# Substitutions in an antibody Fv against a Kribbella acetyltransferase

The target is a putative GNAT family acetyltransferase from Kribbella: MSSEGQAAAAEDLIDNTGQGRFELCRDGELVGWLYYTHLRPNRYALQHTEVESSHQHQGVAGAMVRRVLDEIRSREGTITAICPFVVDYLSRTTTYADLIDGRHPGYSNRAAAESAARAKAGG

The starting Fv, with heavy (HC) and light (LC) chains each numbered sequentially: VH: QVQLVQSGAEVKETGESLNISCKVSGNSFTYHGISWVRQMPGNGLEWMGRIAPYYSDINYRPSFQGHVTISADKSTSTAYLQWRSLKASDTAMYYCARTKAFLFDGIVYYSAFQIWGQGTMVTVSS VL: EIVMTQSPLTLPVTPGAPASISCRSSQSLLDYFDNDQLDWYLQKPGQSPQLLIYLASSRFSGVPDRFSGSGSGTDFTLKISRVEAEDVGVYYCMQSLEGVDFGQGTRLEIK

Predicted complex (target, then binder):
Amino acid sequence: MSSEGQAAAAEDLIDNTGQGRFELCRDGELVGWLYYTHLRPNRYALQHTEVESSHQHQGVAGAMVRRVLDEIRSREGTITAICPFVVDYLSRTTTYADLIDGRHPGYSNRAAAESAARAKAGG
Amino acid sequence: QVQLVQSGAEVKETGESLNISCKVSGNSFTYHGISWVRQMPGNGLEWMGRIAPYYSDINYRPSFQGHVTISADKSTSTAYLQWRSLKASDTAMYYCARTKAFLFDGIVYYSAFQIWGQGTMVTVSS
Amino acid sequence: EIVMTQSPLTLPVTPGAPASISCRSSQSLLDYFDNDQLDWYLQKPGQSPQLLIYLASSRFSGVPDRFSGSGSGTDFTLKISRVEAEDVGVYYCMQSLEGVDFGQGTRLEIK
């Protein structure tokens, strides 16, 4: 065992393009995932955030969103914020304001995002 | 990696029922939809309808509504196209195709058909 | 229902020559996100259709750069800069703004 055998878990962000989601893994275990759709090759609609039930309340969702936004920035992309958690995260910081797509930013507050998520397709 | 595998060819008689399937291997239905496309012998492509199971969204081309039923089983990642009573004019190749499905302001938006099944030939004799 | 009209319906081409296929829709295909919901597919003989171009002009992964799409609103074009033998088949445009409608298809043939 290395000198850090009981130390911090390795944390990797994986882009699962087949499922259309980013995946956060800790020590090889999937702990969270964030579904997305490309509205354009460079625009990411961030749709839904989930955290594995046994890892809830451990900062997983926030860490994952940060990693995803950093990754999208490195790809020179923009976002359309749909997921209520992402909308709320963006409302609490200005660090990623430049990523929000100027023409199609998505929802501006969590309540709007939550209301839309519960609505059925209207056609 | 992701494949759509359709059930095998069918030879049927008019008036019989039929259920054909489209299984997504290597992935799930989450935030995706399945469209069904008909190609009659010697003819072009004709969209029949689609389902996005996660959004409980089902749409039919009006000419097929009431004639076929589109459904899905999320637990097996399988979509179905069903006839209660086949007609001779149902003789065709049937494709399933996977699309992204994106809900915004109560409307489900769909993408291009990036992945297609191999097709299911259905022959209906009188 | 949106009527999708392709032209020509049959396109004989000398190998190495350019090809152009027109697709017109009965109404604008521009969506809320400023995307034209117009895609192009190729069905090679005996095969399932395959995606070439999505959102009018975006080339799908693995599609050769000799294929390009252009146009907006109601008028769209697929171009092949240099036709190769493997390009033989039927080309379809497709709208996905309201339901889904295909064009009639354009059969590309080597003459």

All structures and binding effects here are computed, not measured.

## HC F102Q and LC Y32H

HC F102, in CDR-H3, packs against target T37, L39, A45, Q47 and I82, while LC Y32, in CDR-L1, rests on target H104. Changing both sends predicted affinity down sharply. The mutant has no reliable pose. Losing the phenylalanine's broad nonpolar contact is a plausible cause, though Y32H may contribute.

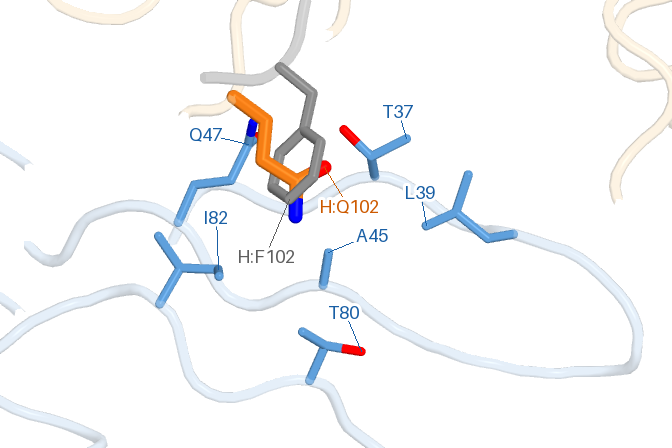
HC F102Q, old side chain in gray and new in orange, with target residues including T37, L39 and I82 in blue. Here and below, any dashes link polar atoms that lie close in one sampled model; only those that persist from model to model count as bonds in the text.

## HC L103M and LC S58W

HC L103 only grazes target I82, A116, A117 and A121, and LC S58, in CDR-L2, hardly reaches target P41. This mutant is predicted to bind better and becomes the working design. M103 packs against target A119 and K120, and W58 against P41. Flexible methionine and a broad indole ring probably fill out loose contacts, though either could supply the gain.

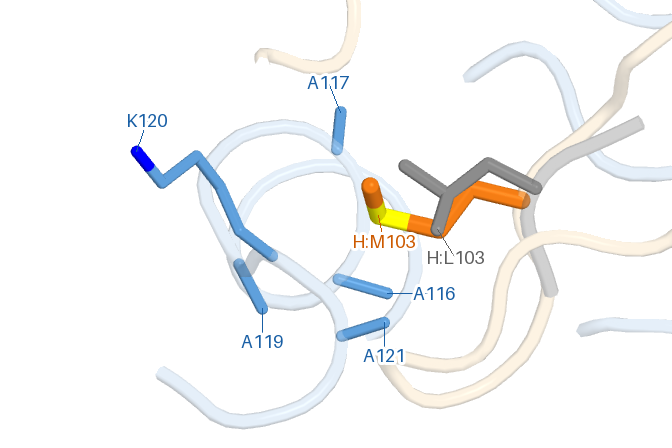
HC L103M with target A116, A117, A119, K120 and A121.

## LC N35E

LC N35 hydrogen-bonds to the backbone of target L39 and to R40, which it also packs against. With glutamate, predicted affinity falls. E35 forms salt bridges with target R40 and R43 but gives up the L39 bond. Elsewhere, HC K100, HC D105 and LC Y32 lose contacts with target Y36, Y107 and H104, respectively. Charge pairing apparently cannot make up for the disturbed fit.

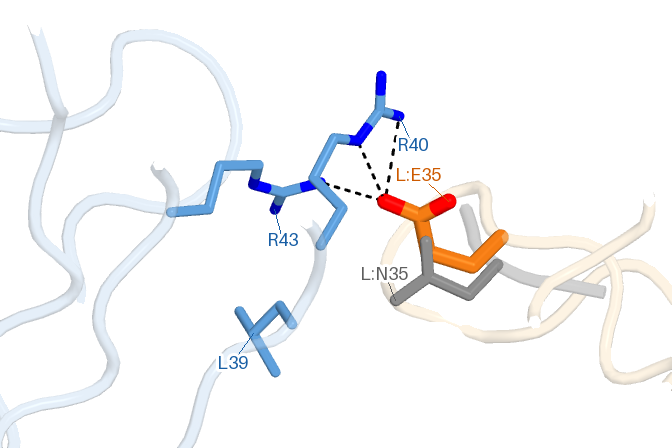
LC N35E with target L39, R40 and R43.

## HC G106E and LC N35I

HC G106 makes a backbone-to-backbone hydrogen bond with target A121, and LC N35 holds target L39 and R40. The mutant scores far below the working design, and no dependable complex emerges. Isoleucine lacks the amide's hydrogen-bonding groups, and glutamate may restrict a loop that needs glycine's freedom; either could be responsible.

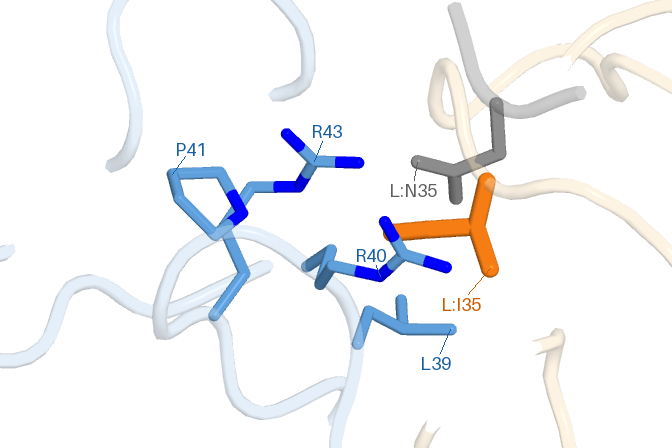
LC N35I with target L39, R40, P41 and R43.

## HC R98T and HC V108Y

HC R98 hydrogen-bonds to the backbone of target G18, while HC V108 brushes target A121. The pair is predicted to bind worse. Neither new residue keeps a lasting target contact. Threonine is probably too short to replace arginine's bond, though the bulkier tyrosine may also carry a cost.

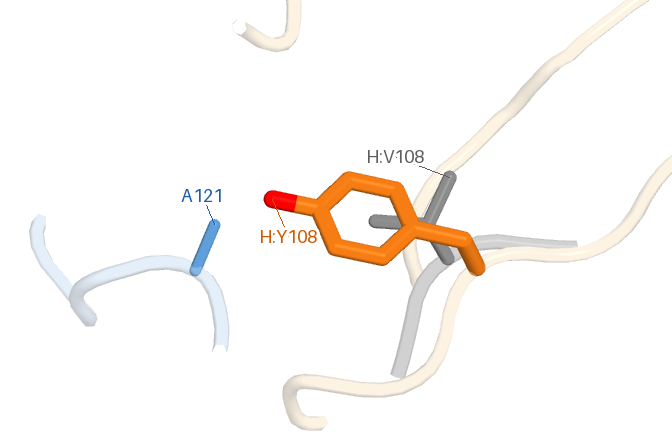
HC V108Y with target A121.

## LC F33S and LC D34Y

LC F33 packs on target L39 and H104, and its backbone bonds to R43. LC D34 forms a salt bridge with target R103 and hydrogen bonds with R40 and H104. Predicted affinity falls steeply when both are replaced, leaving no trustworthy pose. Removing an aromatic ring and a negative charge together likely undoes the grip of CDR-L1.

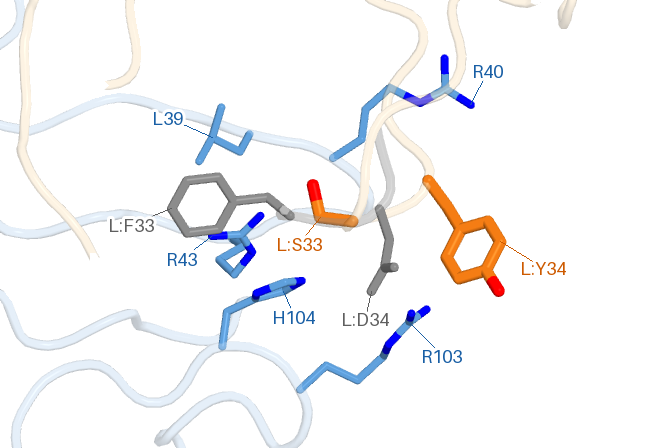
LC F33S and D34Y with target L39, R40, R43, R103 and H104.

## HC A101N

HC A101 makes only slight contact with target Q47. The asparagine mutant scores below the working design. Its backbone bonds to Q47, but HC Y55 loses its own bond to that residue, so the larger side chain may simply force an unfavorable trade.

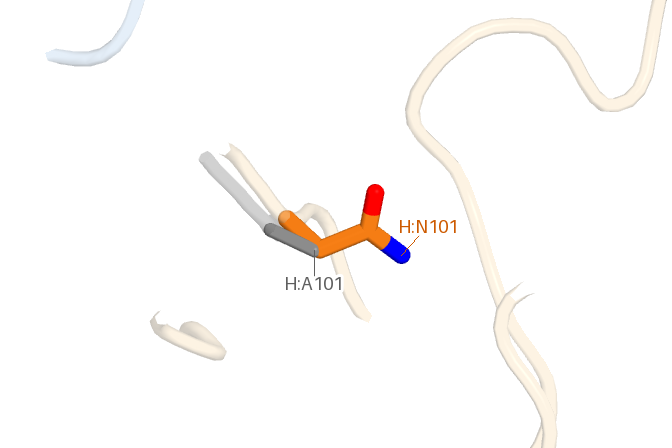
HC A101N, with no target residue near enough to be drawn.

## HC S28D and HC Y31F

In CDR-H1, HC S28 skims target Q19, and HC Y31 lies against target Y35 and H48. Predicted affinity rises, and both substitutions join the working design. D28 hydrogen-bonds to Q19, while F31 keeps the ring's contacts and adds target Q47. A carboxylate suits glutamine's amide, and the tyrosine hydroxyl seems dispensable, but their separate effects are unknown.

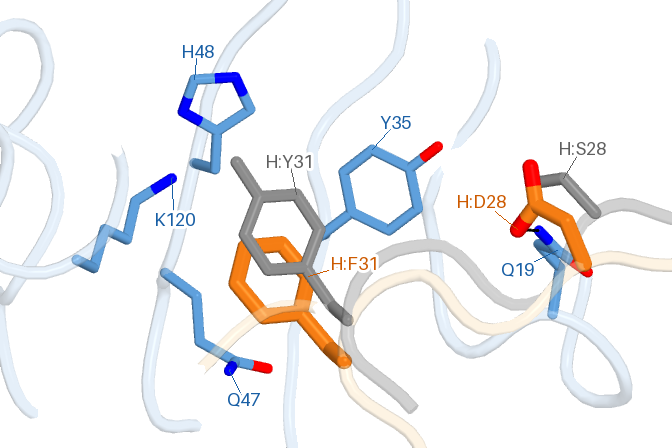
HC S28D and Y31F with target Q19, Y35, Q47, H48 and K120.

## HC N27H and HC D105L

HC N27 packs against and hydrogen-bonds to target Q19, while HC D105 now only just touches target Y107. Predicted affinity is essentially unchanged, so the working design stays. H27 reproduces the asparagine's contacts, and L105 bonds to Y107 through its backbone, which may explain the tolerance.

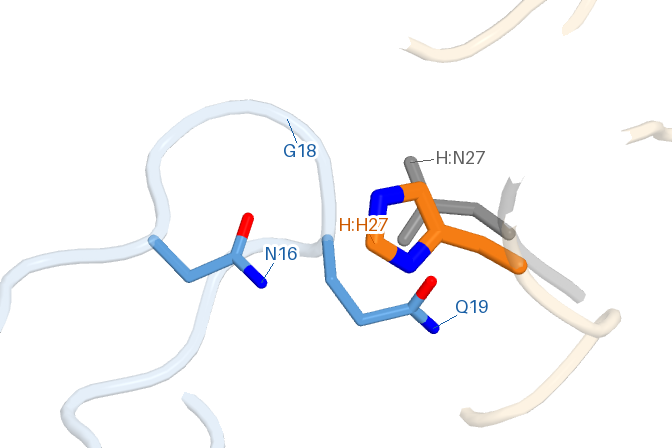
HC N27H with target N16, G18 and Q19.

## HC M103F

HC M103 rests against target K120. Phenylalanine scores about level with it and is not adopted. The ring keeps K120 and adds target A116, suggesting that either large nonpolar side chain can serve here.

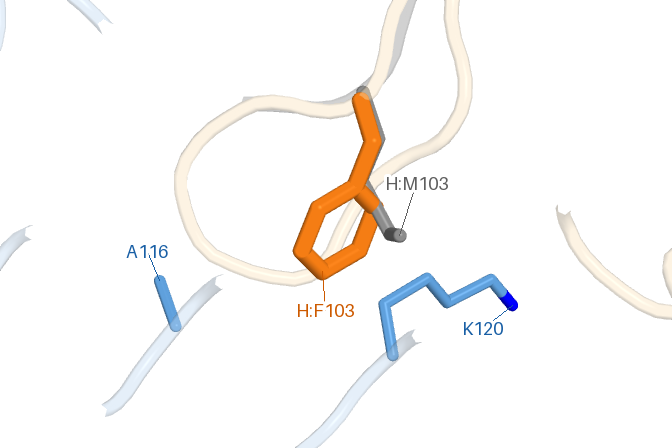
HC M103F with target A116 and K120.

## LC N35Y

LC N35 still bonds to target R40 and the backbone of L39. With tyrosine, the design is predicted to bind much worse. Y35 packs on both residues and bonds to their backbones, yet HC K100 loses its bond to target Y36, as it did with N35E. The site seems to need a compact polar residue that leaves the rest of the interface undisturbed.

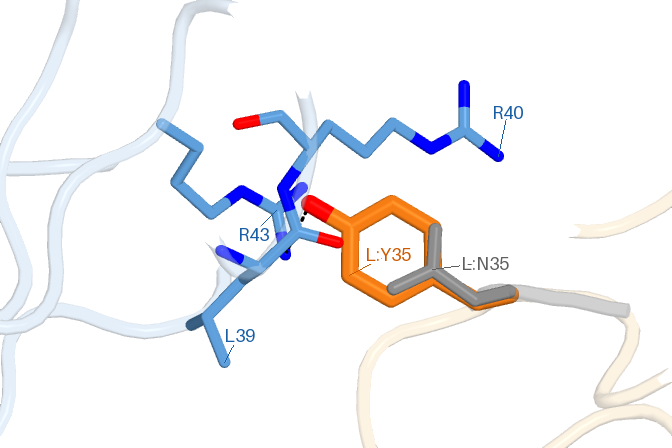
LC N35Y with target L39, R40 and R43.

## HC H32L and HC K100L

HC H32 packs on target Q19, while HC K100 bonds to the backbone of target Y36 and lies against T37. The double leucine mutant scores far below the working design. L32 has no stable contact, and L100 merely grazes target Q19 and G20. HC D28 switches from target Q19 to Y35, and HC F31 leaves Q47. Leucine cannot replace lysine's hydrogen-bonding tip, a likely part of the loss.

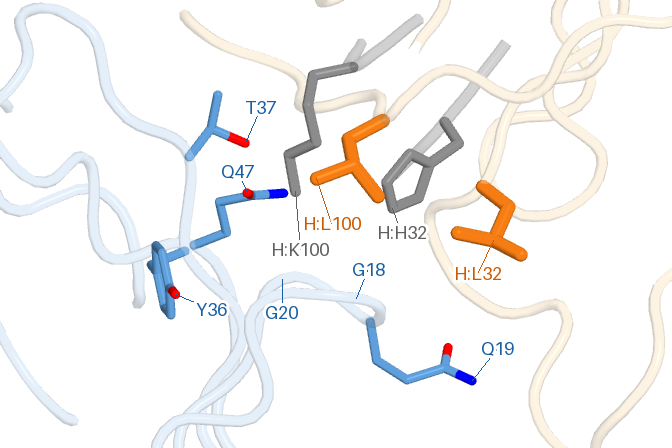
HC H32L and K100L with target residues including Q19, G20, Y36 and T37.

## HC Y54S

HC Y54, in CDR-H2, has only a glancing contact with target H48. Serine raises predicted affinity and enters the working design. S54 makes no persistent target contact; elsewhere, HC M103 gains target A117 and HC F31 loses Q47. These shifts do not clearly explain the gain, though removing a bulky ring may let the loops settle.

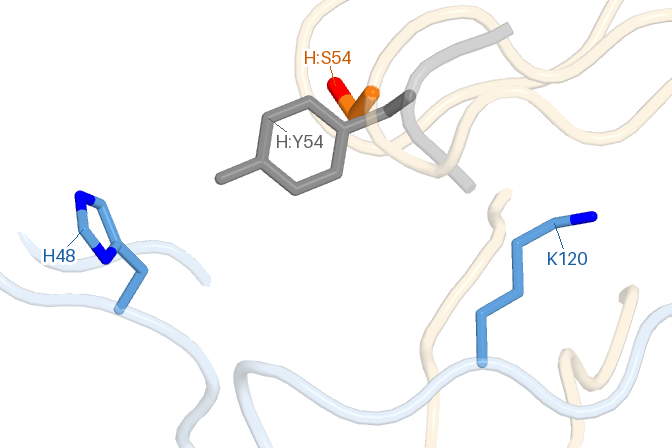
HC Y54S with target H48 and K120.

## HC K100H and HC M103F

HC K100 now bonds to target T37, Q47 and the Y36 backbone, and HC M103 packs on target A117 and K120. This mutant is predicted to bind worse. H100 loses those hydrogen bonds, F103 keeps only K120, and HC D105 loses a bond to target Y107, although HC Y55 gains contact with K120. Since M103F alone made little difference earlier, the shorter histidine is the likelier cause.

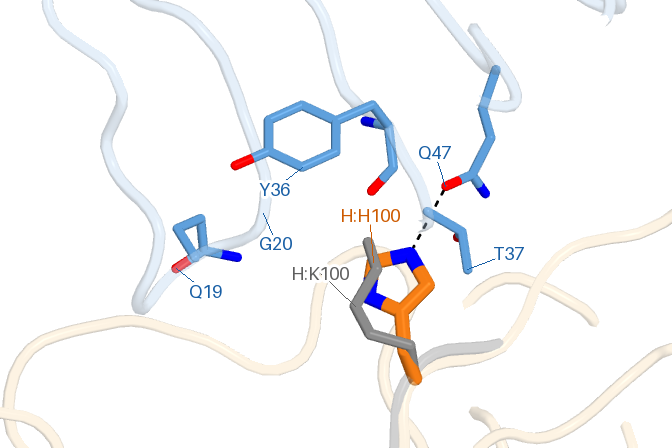
HC K100H with target Q19, G20, Y36, T37 and Q47.

## The final design

The best design carries HC S28D, Y31F, Y54S and L103M, plus LC S58W. It has a confidently modelled interface and is predicted to bind far better than the start.

Final sequence: VH: QVQLVQSGAEVKETGESLNISCKVSGNDFTFHGISWVRQMPGNGLEWMGRIAPSYSDINYRPSFQGHVTISADKSTSTAYLQWRSLKASDTAMYYCARTKAFMFDGIVYYSAFQIWGQGTMVTVSS VL: EIVMTQSPLTLPVTPGAPASISCRSSQSLLDYFDNDQLDWYLQKPGQSPQLLIYLASWRFSGVPDRFSGSGSGTDFTLKISRVEAEDVGVYYCMQSLEGVDFGQGTRLEIK

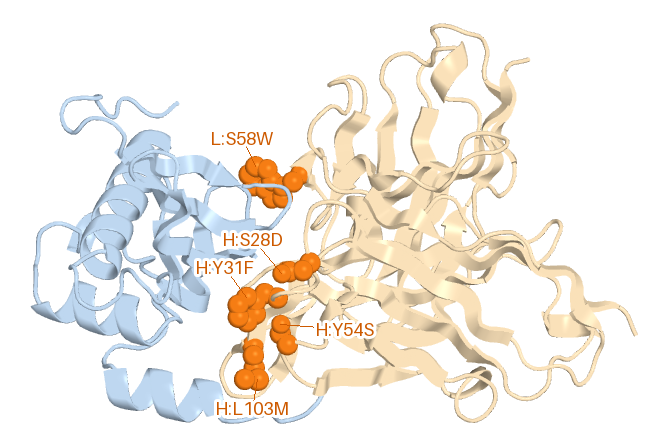
The final complex, target in pale blue and binder in pale orange, with changed side chains as orange spheres.

## What this target wants

Along the target's strands, the predictions favor a long hydrogen-bond donor at HC K100, reaching Y36, T37 and Q47, and an aromatic ring at HC F102, covering L39 and I82. In CDR-L1 they favor aromatic LC F33, acidic LC D34 facing target R103, and compact, polar LC N35 beside target L39 and R40. Of these, only N35 was changed alone, so its evidence is firmest.

Around that core, the favored design places polar HC D28 at target Q19, long HC R98 at the G18 backbone, and aromatic HC F31 against Y35 and H48. Large nonpolar residues at HC 103 and LC 58 cover target K120 and P41.

The predictions argue for small residues at HC 54 and HC 101, and against shortening HC K100 or putting charge or bulk at LC 35. An added salt bridge or packing contact is a poor bargain when it displaces existing hydrogen bonds.